# Tuning a nanobody against a PqqD family protein

The target is a PqqD family protein from Desulfosarcina ovata: MSNMAAMRKPSSNQLTRTAALDCVPVKNSRVITRRMENGLVRITYPATQNTWFAKLANVFARKAPDRVFVRKLELDHLGTSVWHMIDARQSVQTIIRHFAAAQQLSSREAEVSVTQFLRELGRRGIIGMRQAP

The starting nanobody, numbered sequentially along its chain: QVQLVESGGALVQPGGSLRLSCAASGFTLILAEMRWYRQAPGKEREWVAGMSSNGRSTSYEDSVKGRFTISRDDARNTVYLQMNSLKPEDTAVYYCNVEKFRDYWGQGTQVTVSS

Co-folded model of the target and the binder:
Amino acid sequence: MSNMAAMRKPSSNQLTRTAALDCVPVKNSRVITRRMENGLVRITYPATQNTWFAKLANVFARKAPDRVFVRKLELDHLGTSVWHMIDARQSVQTIIRHFAAAQQLSSREAEVSVTQFLRELGRRGIIGMRQAP
Amino acid sequence: QVQLVESGGALVQPGGSLRLSCAASGFTLILAEMRWYRQAPGKEREWVAGMSSNGRSTSYEDSVKGRFTISRDDARNTVYLQMNSLKPEDTAVYYCNVEKFRDYWGQGTQVTVSS
Repeated sequence: MSNMAAMRKPSSNQLTRTAALDCVPVKNSRVITRRMENGLVRITYPATQNTWFAKLANVFARKAPDRVFVRKLELDHLGTSVWHMIDARQSVQTIIRHFAAAQQLSSREAEVSVTQFLRELGRRGIIGMRQAP
Repeated sequence: QVQLVESGGALVQPGGSLRLSCAASGFTLILAEMRWYRQAPGKEREWVAGMSSNGRSTSYEDSVKGRFTISRDDARNTVYLQMNSLKPEDTAVYYCNVEKFRDYWGQGTQVTVSS
């Protein structure tokens, strides 16, 4: 039994990744940035306690308000460089290109490194993504 | 999500050897600076060894120089600390530190050097 039509569909991962690279990262207005004396950036941002222990406490306290904690994230020179490229105008792809040139990396190495960092910032709510116009 | 997991800490007699491992997941060690720190009870965490992002430059705290060696294995995405000629004063929790965009720390692994 052979079914050539069912073996493999065209990869949608390429199109999804291309669309993600065209997105424009935008800094969350609730974060506070401070340039430290060594020139590196410290980001202060709100975070909520979102563990199963916190969920149990909320149930027992009958709709206790979520706690918001202030967290700090200190960037190194690589992180500070990328942070300054996040200007609500440049796409992820453009940021990757600039980072690759600055660090003398291949496009693939730069893409992996920059996208991992941007996803971490996104997961923490420090940045969001706007689709390309 | 980035994680660092140290392993290899043990109880060992003076003069013995241990190799600590720090396995990184969620990113590659390309561009990363790598360091080992240790903290003895009641003391501040102190730097032990470091390796530059290109792997060509290593440095060591004076008391471990010649006894400890930091290394990396890019294929396994792992940082090592080879510890030879161990002394009781090397007793501490050892922490892996990797810096790439920001600092990442492992949970620590206990090394005890005692008869």

All structures and binding effects described here are computed predictions, not measurements.

## Round 1

Swapping the nanobody's N to P at position 54, E to R at 99 and R to L at 102 is predicted to be neutral, so the starting design remains the baseline. R99 removes a charge clash with target D76. L102 trades a salt bridge to target E120 for contact with F117, while binder Y104 loses its hydrogen bond to E120. Gains and losses may cancel. Position 54 makes no lasting contact.

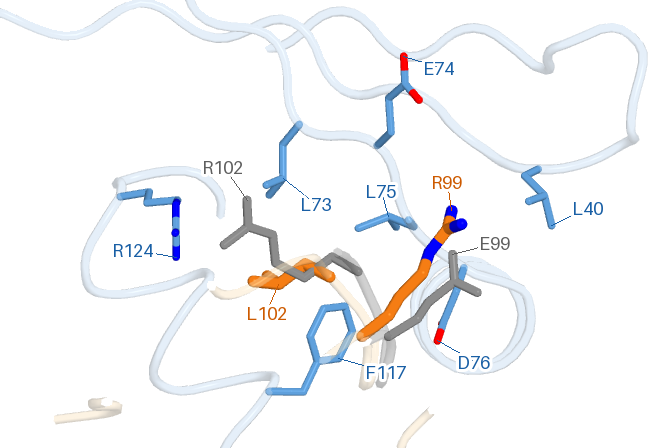
R102L and E99R near target L73, D76 and F117, with old side chains gray, new ones orange and target residues blue. Dashes in these pictures mark polar contacts in a single prediction; the text counts only contacts that most of the models share.

## Round 2

With E to R at position 99 and R to F at 102, the design ranks better and becomes the baseline. Arginine at 102 paired with target E120 but sat near the like-charged R124. Phenylalanine lies against both, along with L73, L75 and F117. This patch probably prefers a broad nonpolar ring to a charge, though round 1's leucine is an imperfect comparison because it came with P54.

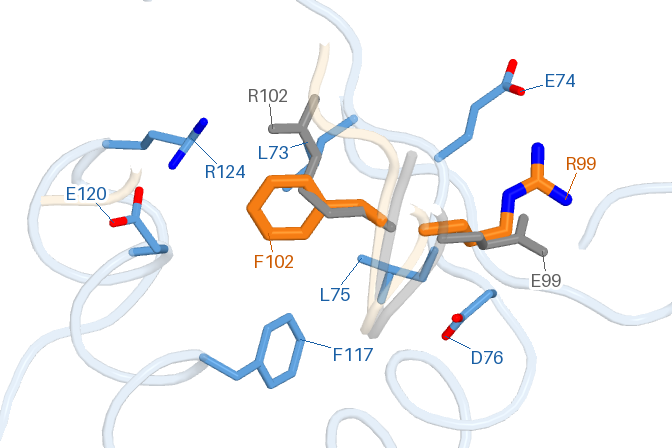
R102F and E99R with target L73, L75, D76, F117, E120 and R124.

## Round 3

G to Y at position 26 and F to D at 101 are predicted to be strongly deleterious. No reliable binding pose emerges. G26 only grazed target Q116, but F101 nestled among target L78, G79, F99, S113 and F117. Aspartate would put a charge in that largely nonpolar pocket, beside the acidic D76, making it the likelier culprit.

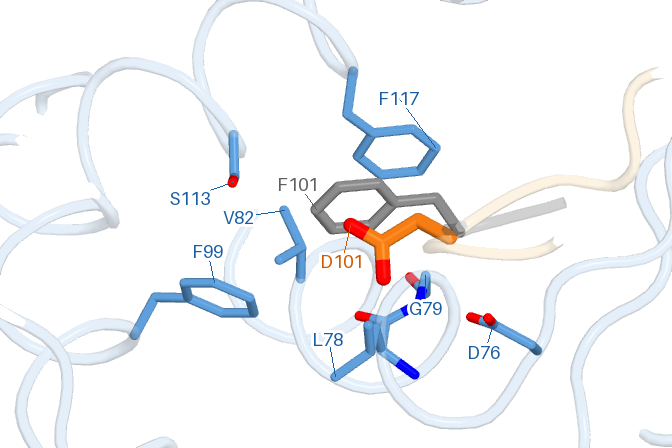
F101D laid onto the baseline pose, amid target D76, L78, F99 and F117.

## Round 4

The modelled interaction gets stronger with F to L at position 27, L to F at 29 and K to Q at 100, and all three carry forward. L27 still touches target Q116, position 29 stays off the interface, and Q100 gives up lysine's hydrogen bond to target S113. The gains appear nearby in CDR1: T28's backbone bonds to target Q116, and I30 reaches L105 and S113. The loop may sit better, but no single swap can claim the credit.

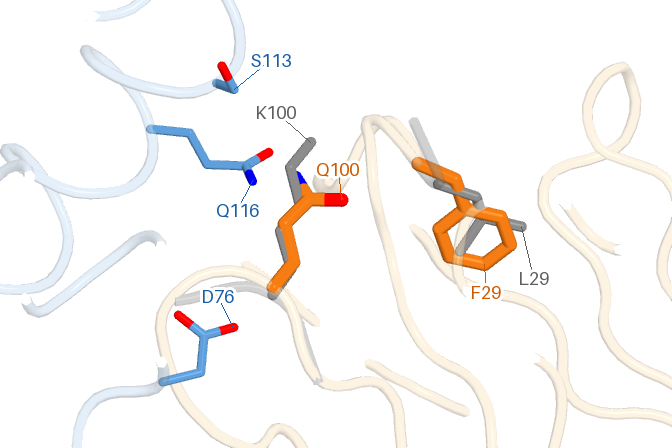
K100Q and L29F with target D76, S113 and Q116.

## Round 5

After M to E at position 34 and D to S at 103, the design ranks far worse. Neither new residue holds a contact, and D103 had only brushed target E74. Binder L31 gains target F99 while I30 loses L105, shifts that hardly explain so large a drop.

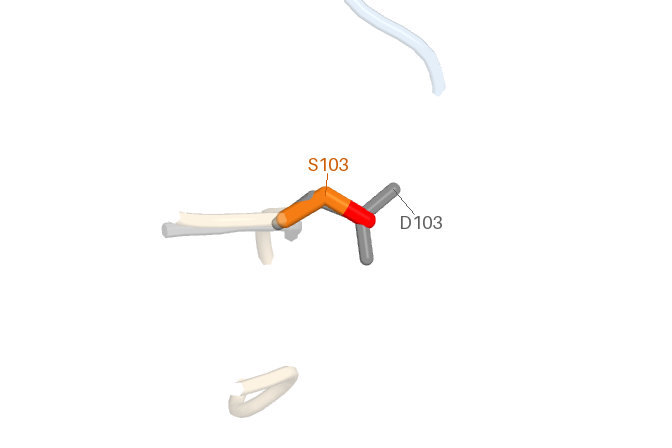
D103S, with no target residue close enough to draw.

## Round 6

A to S at position 32, with D to S at 103, is predicted to bind much worse. Position 32 stays clear of the target. S103 gains a backbone hydrogen bond to target E74, but binder I30 slips off target L105 and S113, and L31 off Q103. Suspicion falls on losing D103, the swap shared with round 5.

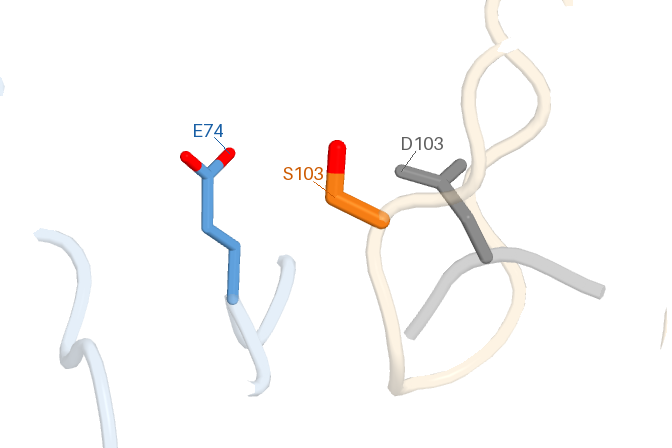
D103S beside target E74.

## Round 7

I to V at position 30 and F to R at 101 rank far worse. The complex cannot be placed reliably. Valine offers less surface to the target's L105, E109, V112 and S113, and arginine brings a charge to the pocket that held phenylalanine. Either could hurt.

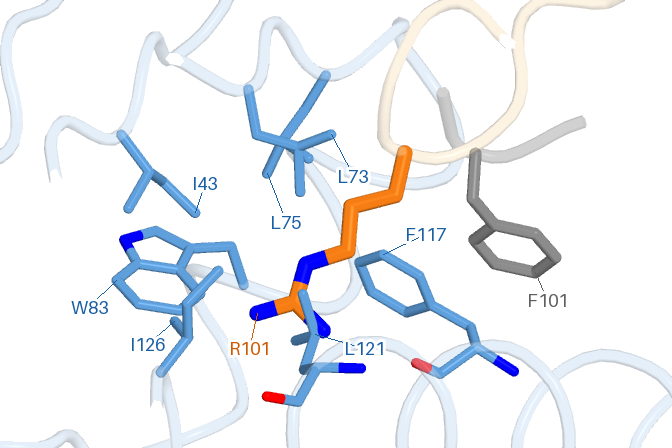
F101R laid onto the baseline pose, near target L73, L75, W83 and F117.

## Round 8

With L to S at position 27 and F to L at 101, the modelled interaction gets much weaker. Again there is no trustworthy pose. Leucine keeps 101 nonpolar, so greasiness alone may not replace the ring, although shrinking the residue that rested on target Q116 could also be responsible.

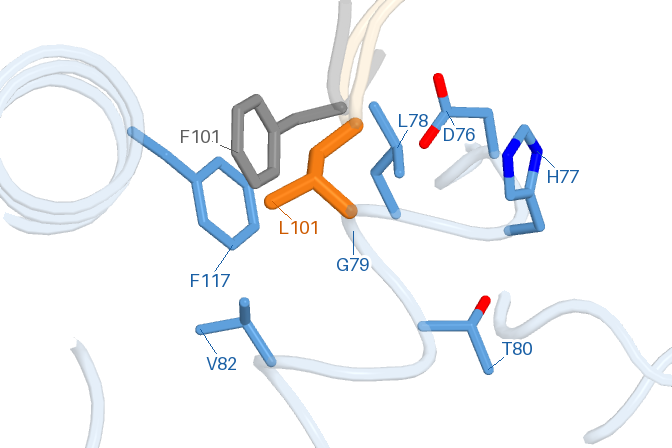
F101L laid onto the baseline pose, near target D76, L78, G79 and F117.

## Round 9

T to H at position 28, F to Y at 101 and D to N at 103 rank far worse. H28 retains the backbone bond to target Q116. Y101 keeps its backbone bonds to target D76 and adds a hydrogen bond to S113, but loses F99. The hydroxyl may fit the pocket poorly, though D103 is gone too and binder F102 loses target R124.

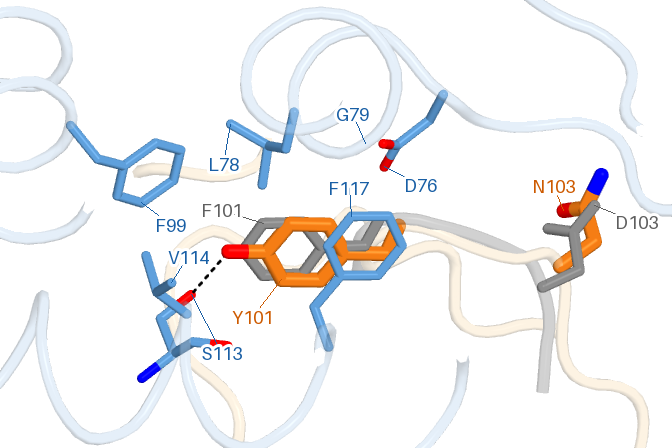
F101Y and D103N with target D76, L78, F99, S113 and F117.

## Round 10

E to M at position 33 and D to G at 103 are predicted to be deleterious. Position 33 loses a faint touch on target H77, while G103 skims E74 as aspartate did. The contacts say little here, but once more a design without D103 falls behind.

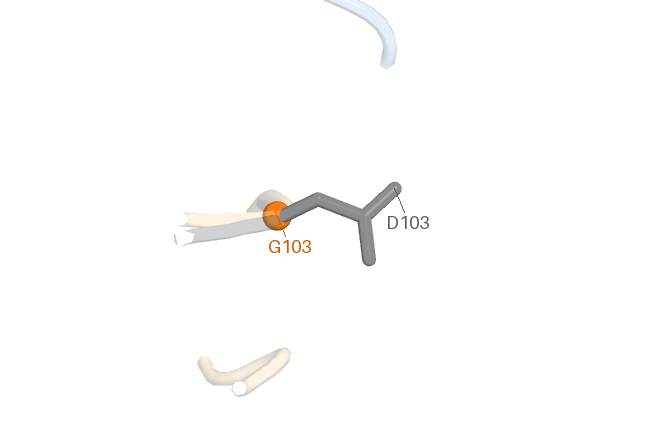
D103G, with no target residue within drawing range.

## Round 11

The design is predicted to bind far worse with G to S at position 26, Q to R at 100 and F to W at 101. Its pose is uncertain. G26 and Q100 had only light contacts around target Q116, so the simplest inference is that tryptophan is too bulky for F101's pocket.

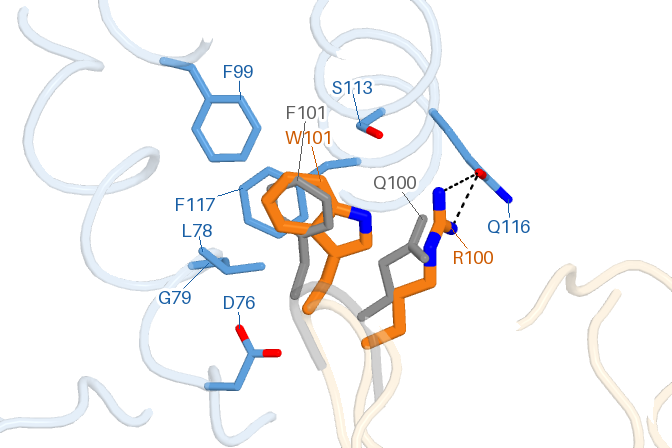
F101W and Q100R with target D76, L78, F99, Q116 and F117.

## Round 12

L to F at position 27 and R to E at 99 rank far worse. Both restore starting residues, yet no dependable pose results. Glutamate would revive the repulsion with target D76, and F27 may sit badly against target Q116 now that the binder also carries F29.

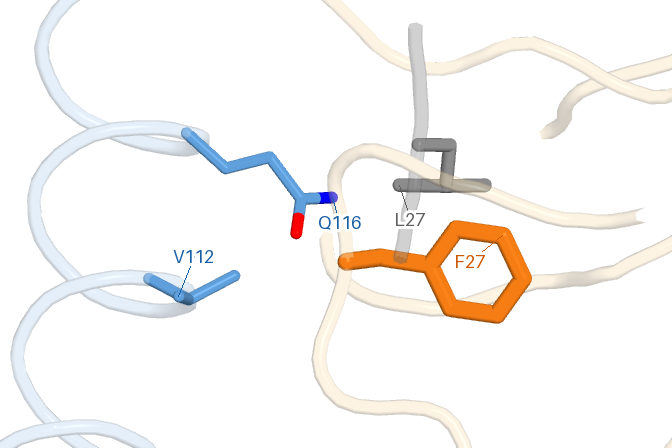
L27F with target V112 and Q116.

## Round 13

F to Y at position 101 and F to W at 102 are predicted to be strongly deleterious. W102 keeps phenylalanine's contacts and adds target L121. Y101 again bonds to target S113 and loses F99. Meanwhile, binder T28 loses its bond to target Q116, and I30 leaves L105 and S113. The larger rings may push CDR1 out of place.

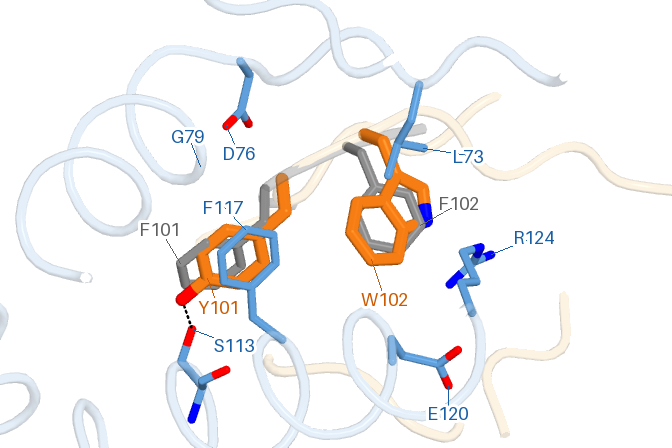
F101Y and F102W with target L73, D76, S113, F117, E120 and R124.

## Round 14

A to S at position 32 and M to E at 34 are predicted to be beneficial, giving a new baseline. Neither position has a stable target contact before or after, so the effect is probably indirect. Binder Q100 gains a hydrogen bond to target Q116, V2's backbone bonds to E120, and Y104 settles against E120. Each swap fared badly alongside S103, which strengthens the case for keeping D103.

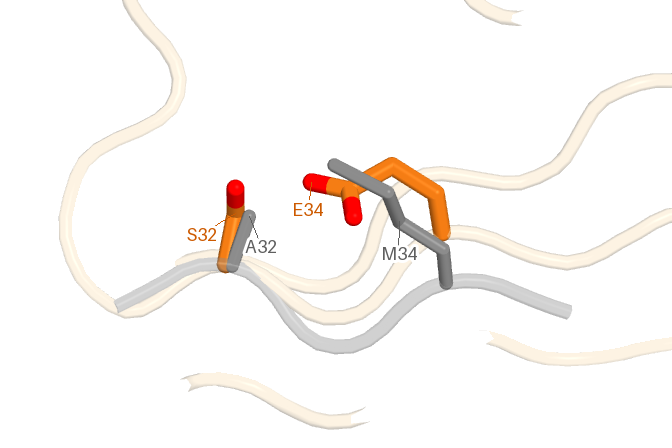
A32S and M34E, with no target residue near enough to show.

## Round 15

The modelled interaction weakens sharply with I to R at position 30, L to F at 31 and Q to T at 100. R30 forms a salt bridge with target E109 but abandons L105, V112 and S113. F31 keeps only target L105, losing L78 and Q103, and T100 drops the bond to Q116. The new charge pair apparently cannot repay those losses.

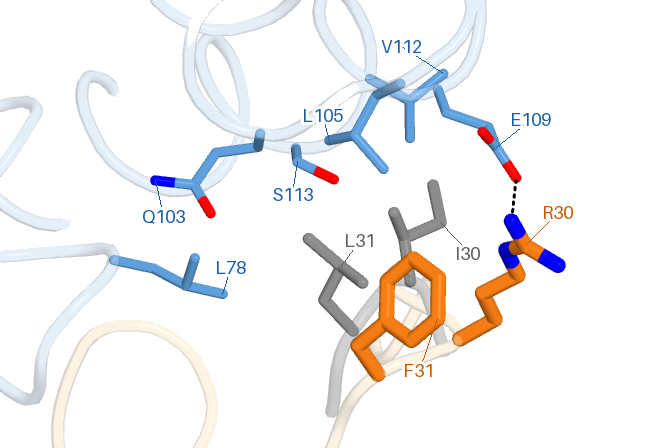
I30R and L31F with target L78, Q103, L105, E109, V112 and S113.

## Round 16

L to F at position 27, S to A at 32 and F to R at 102 rank far worse. R102 regains the salt bridge to target E120, but crowds the positive R124 and gives up L75 and F117, echoing round 2 in reverse. F27 only grazes target Q116, A32 stays out of contact, and the hydrogen bonds from binder V2 and Q100 disappear.

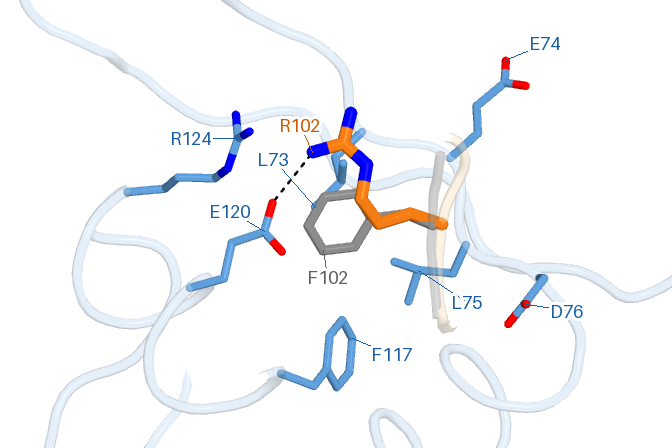
F102R with target L73, L75, F117, E120 and R124.

## Round 17

L to Q at position 27, T to H at 28 and L to M at 31 are predicted to bind much worse. Q27 still meets target Q116, but H28 loses the backbone bond to it, and M31 loses target Q103. Binder I30 also leaves target L105 and V2 leaves E120, suggesting that this side of the interface loosens.

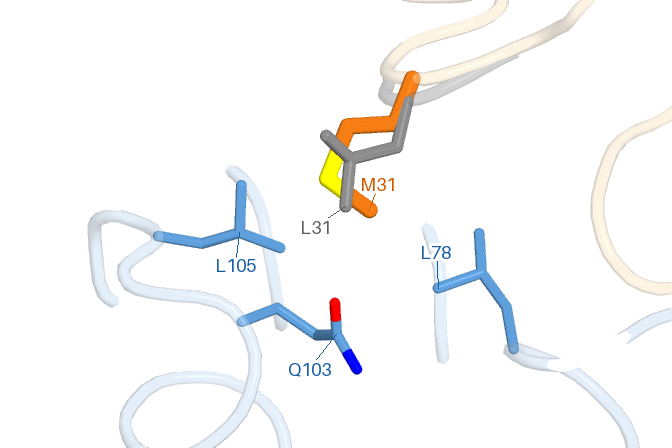
L31M with target L78, Q103 and L105.

## What this target wants

The best design comes from round 14. It combines L27, F29, S32, E34, R99, Q100 and F102, and ranks far better than the start, with a confidently predicted interface.

Its sequence is: QVQLVESGGALVQPGGSLRLSCAASGLTFILSEERWYRQAPGKEREWVAGMSSNGRSTSYEDSVKGRFTISRDDARNTVYLQMNSLKPEDTAVYYCNVRQFFDYWGQGTQVTVSS

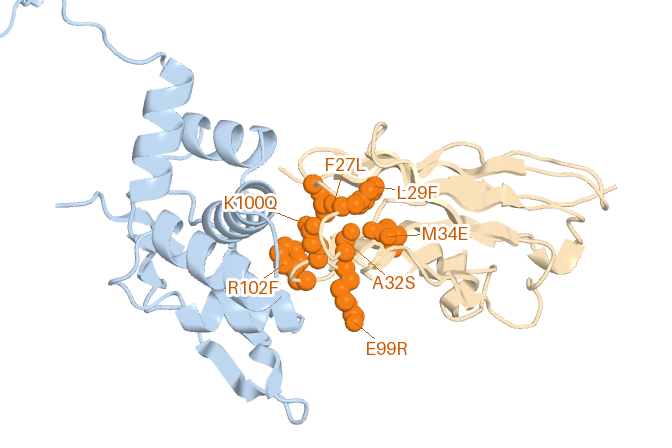
The final complex, target pale blue and binder pale orange, with side chains that differ from the start as orange spheres.

The predictions favor two phenylalanines in CDR3. F101 fills the pocket lined by target L78, G79, F99, S113 and F117 while its backbone bonds to D76. F102 covers target L73, L75, F117, E120 and R124. Beside them, the models prefer arginine at 99 near the acidic D76, and glutamine at 100 to bond with Q116.

In CDR1, they favor aliphatic I30 and L31 around target L105, with L27 and T28 at Q116. S32 with E34, and D103, also seem worth keeping despite little direct contact.

The predictions argue against replacing F101 with charged, smaller or larger residues, putting an acid at 99, or trading nonpolar contact at 30 or 102 for a salt bridge. Since every swap came with others, these preferences remain inferences.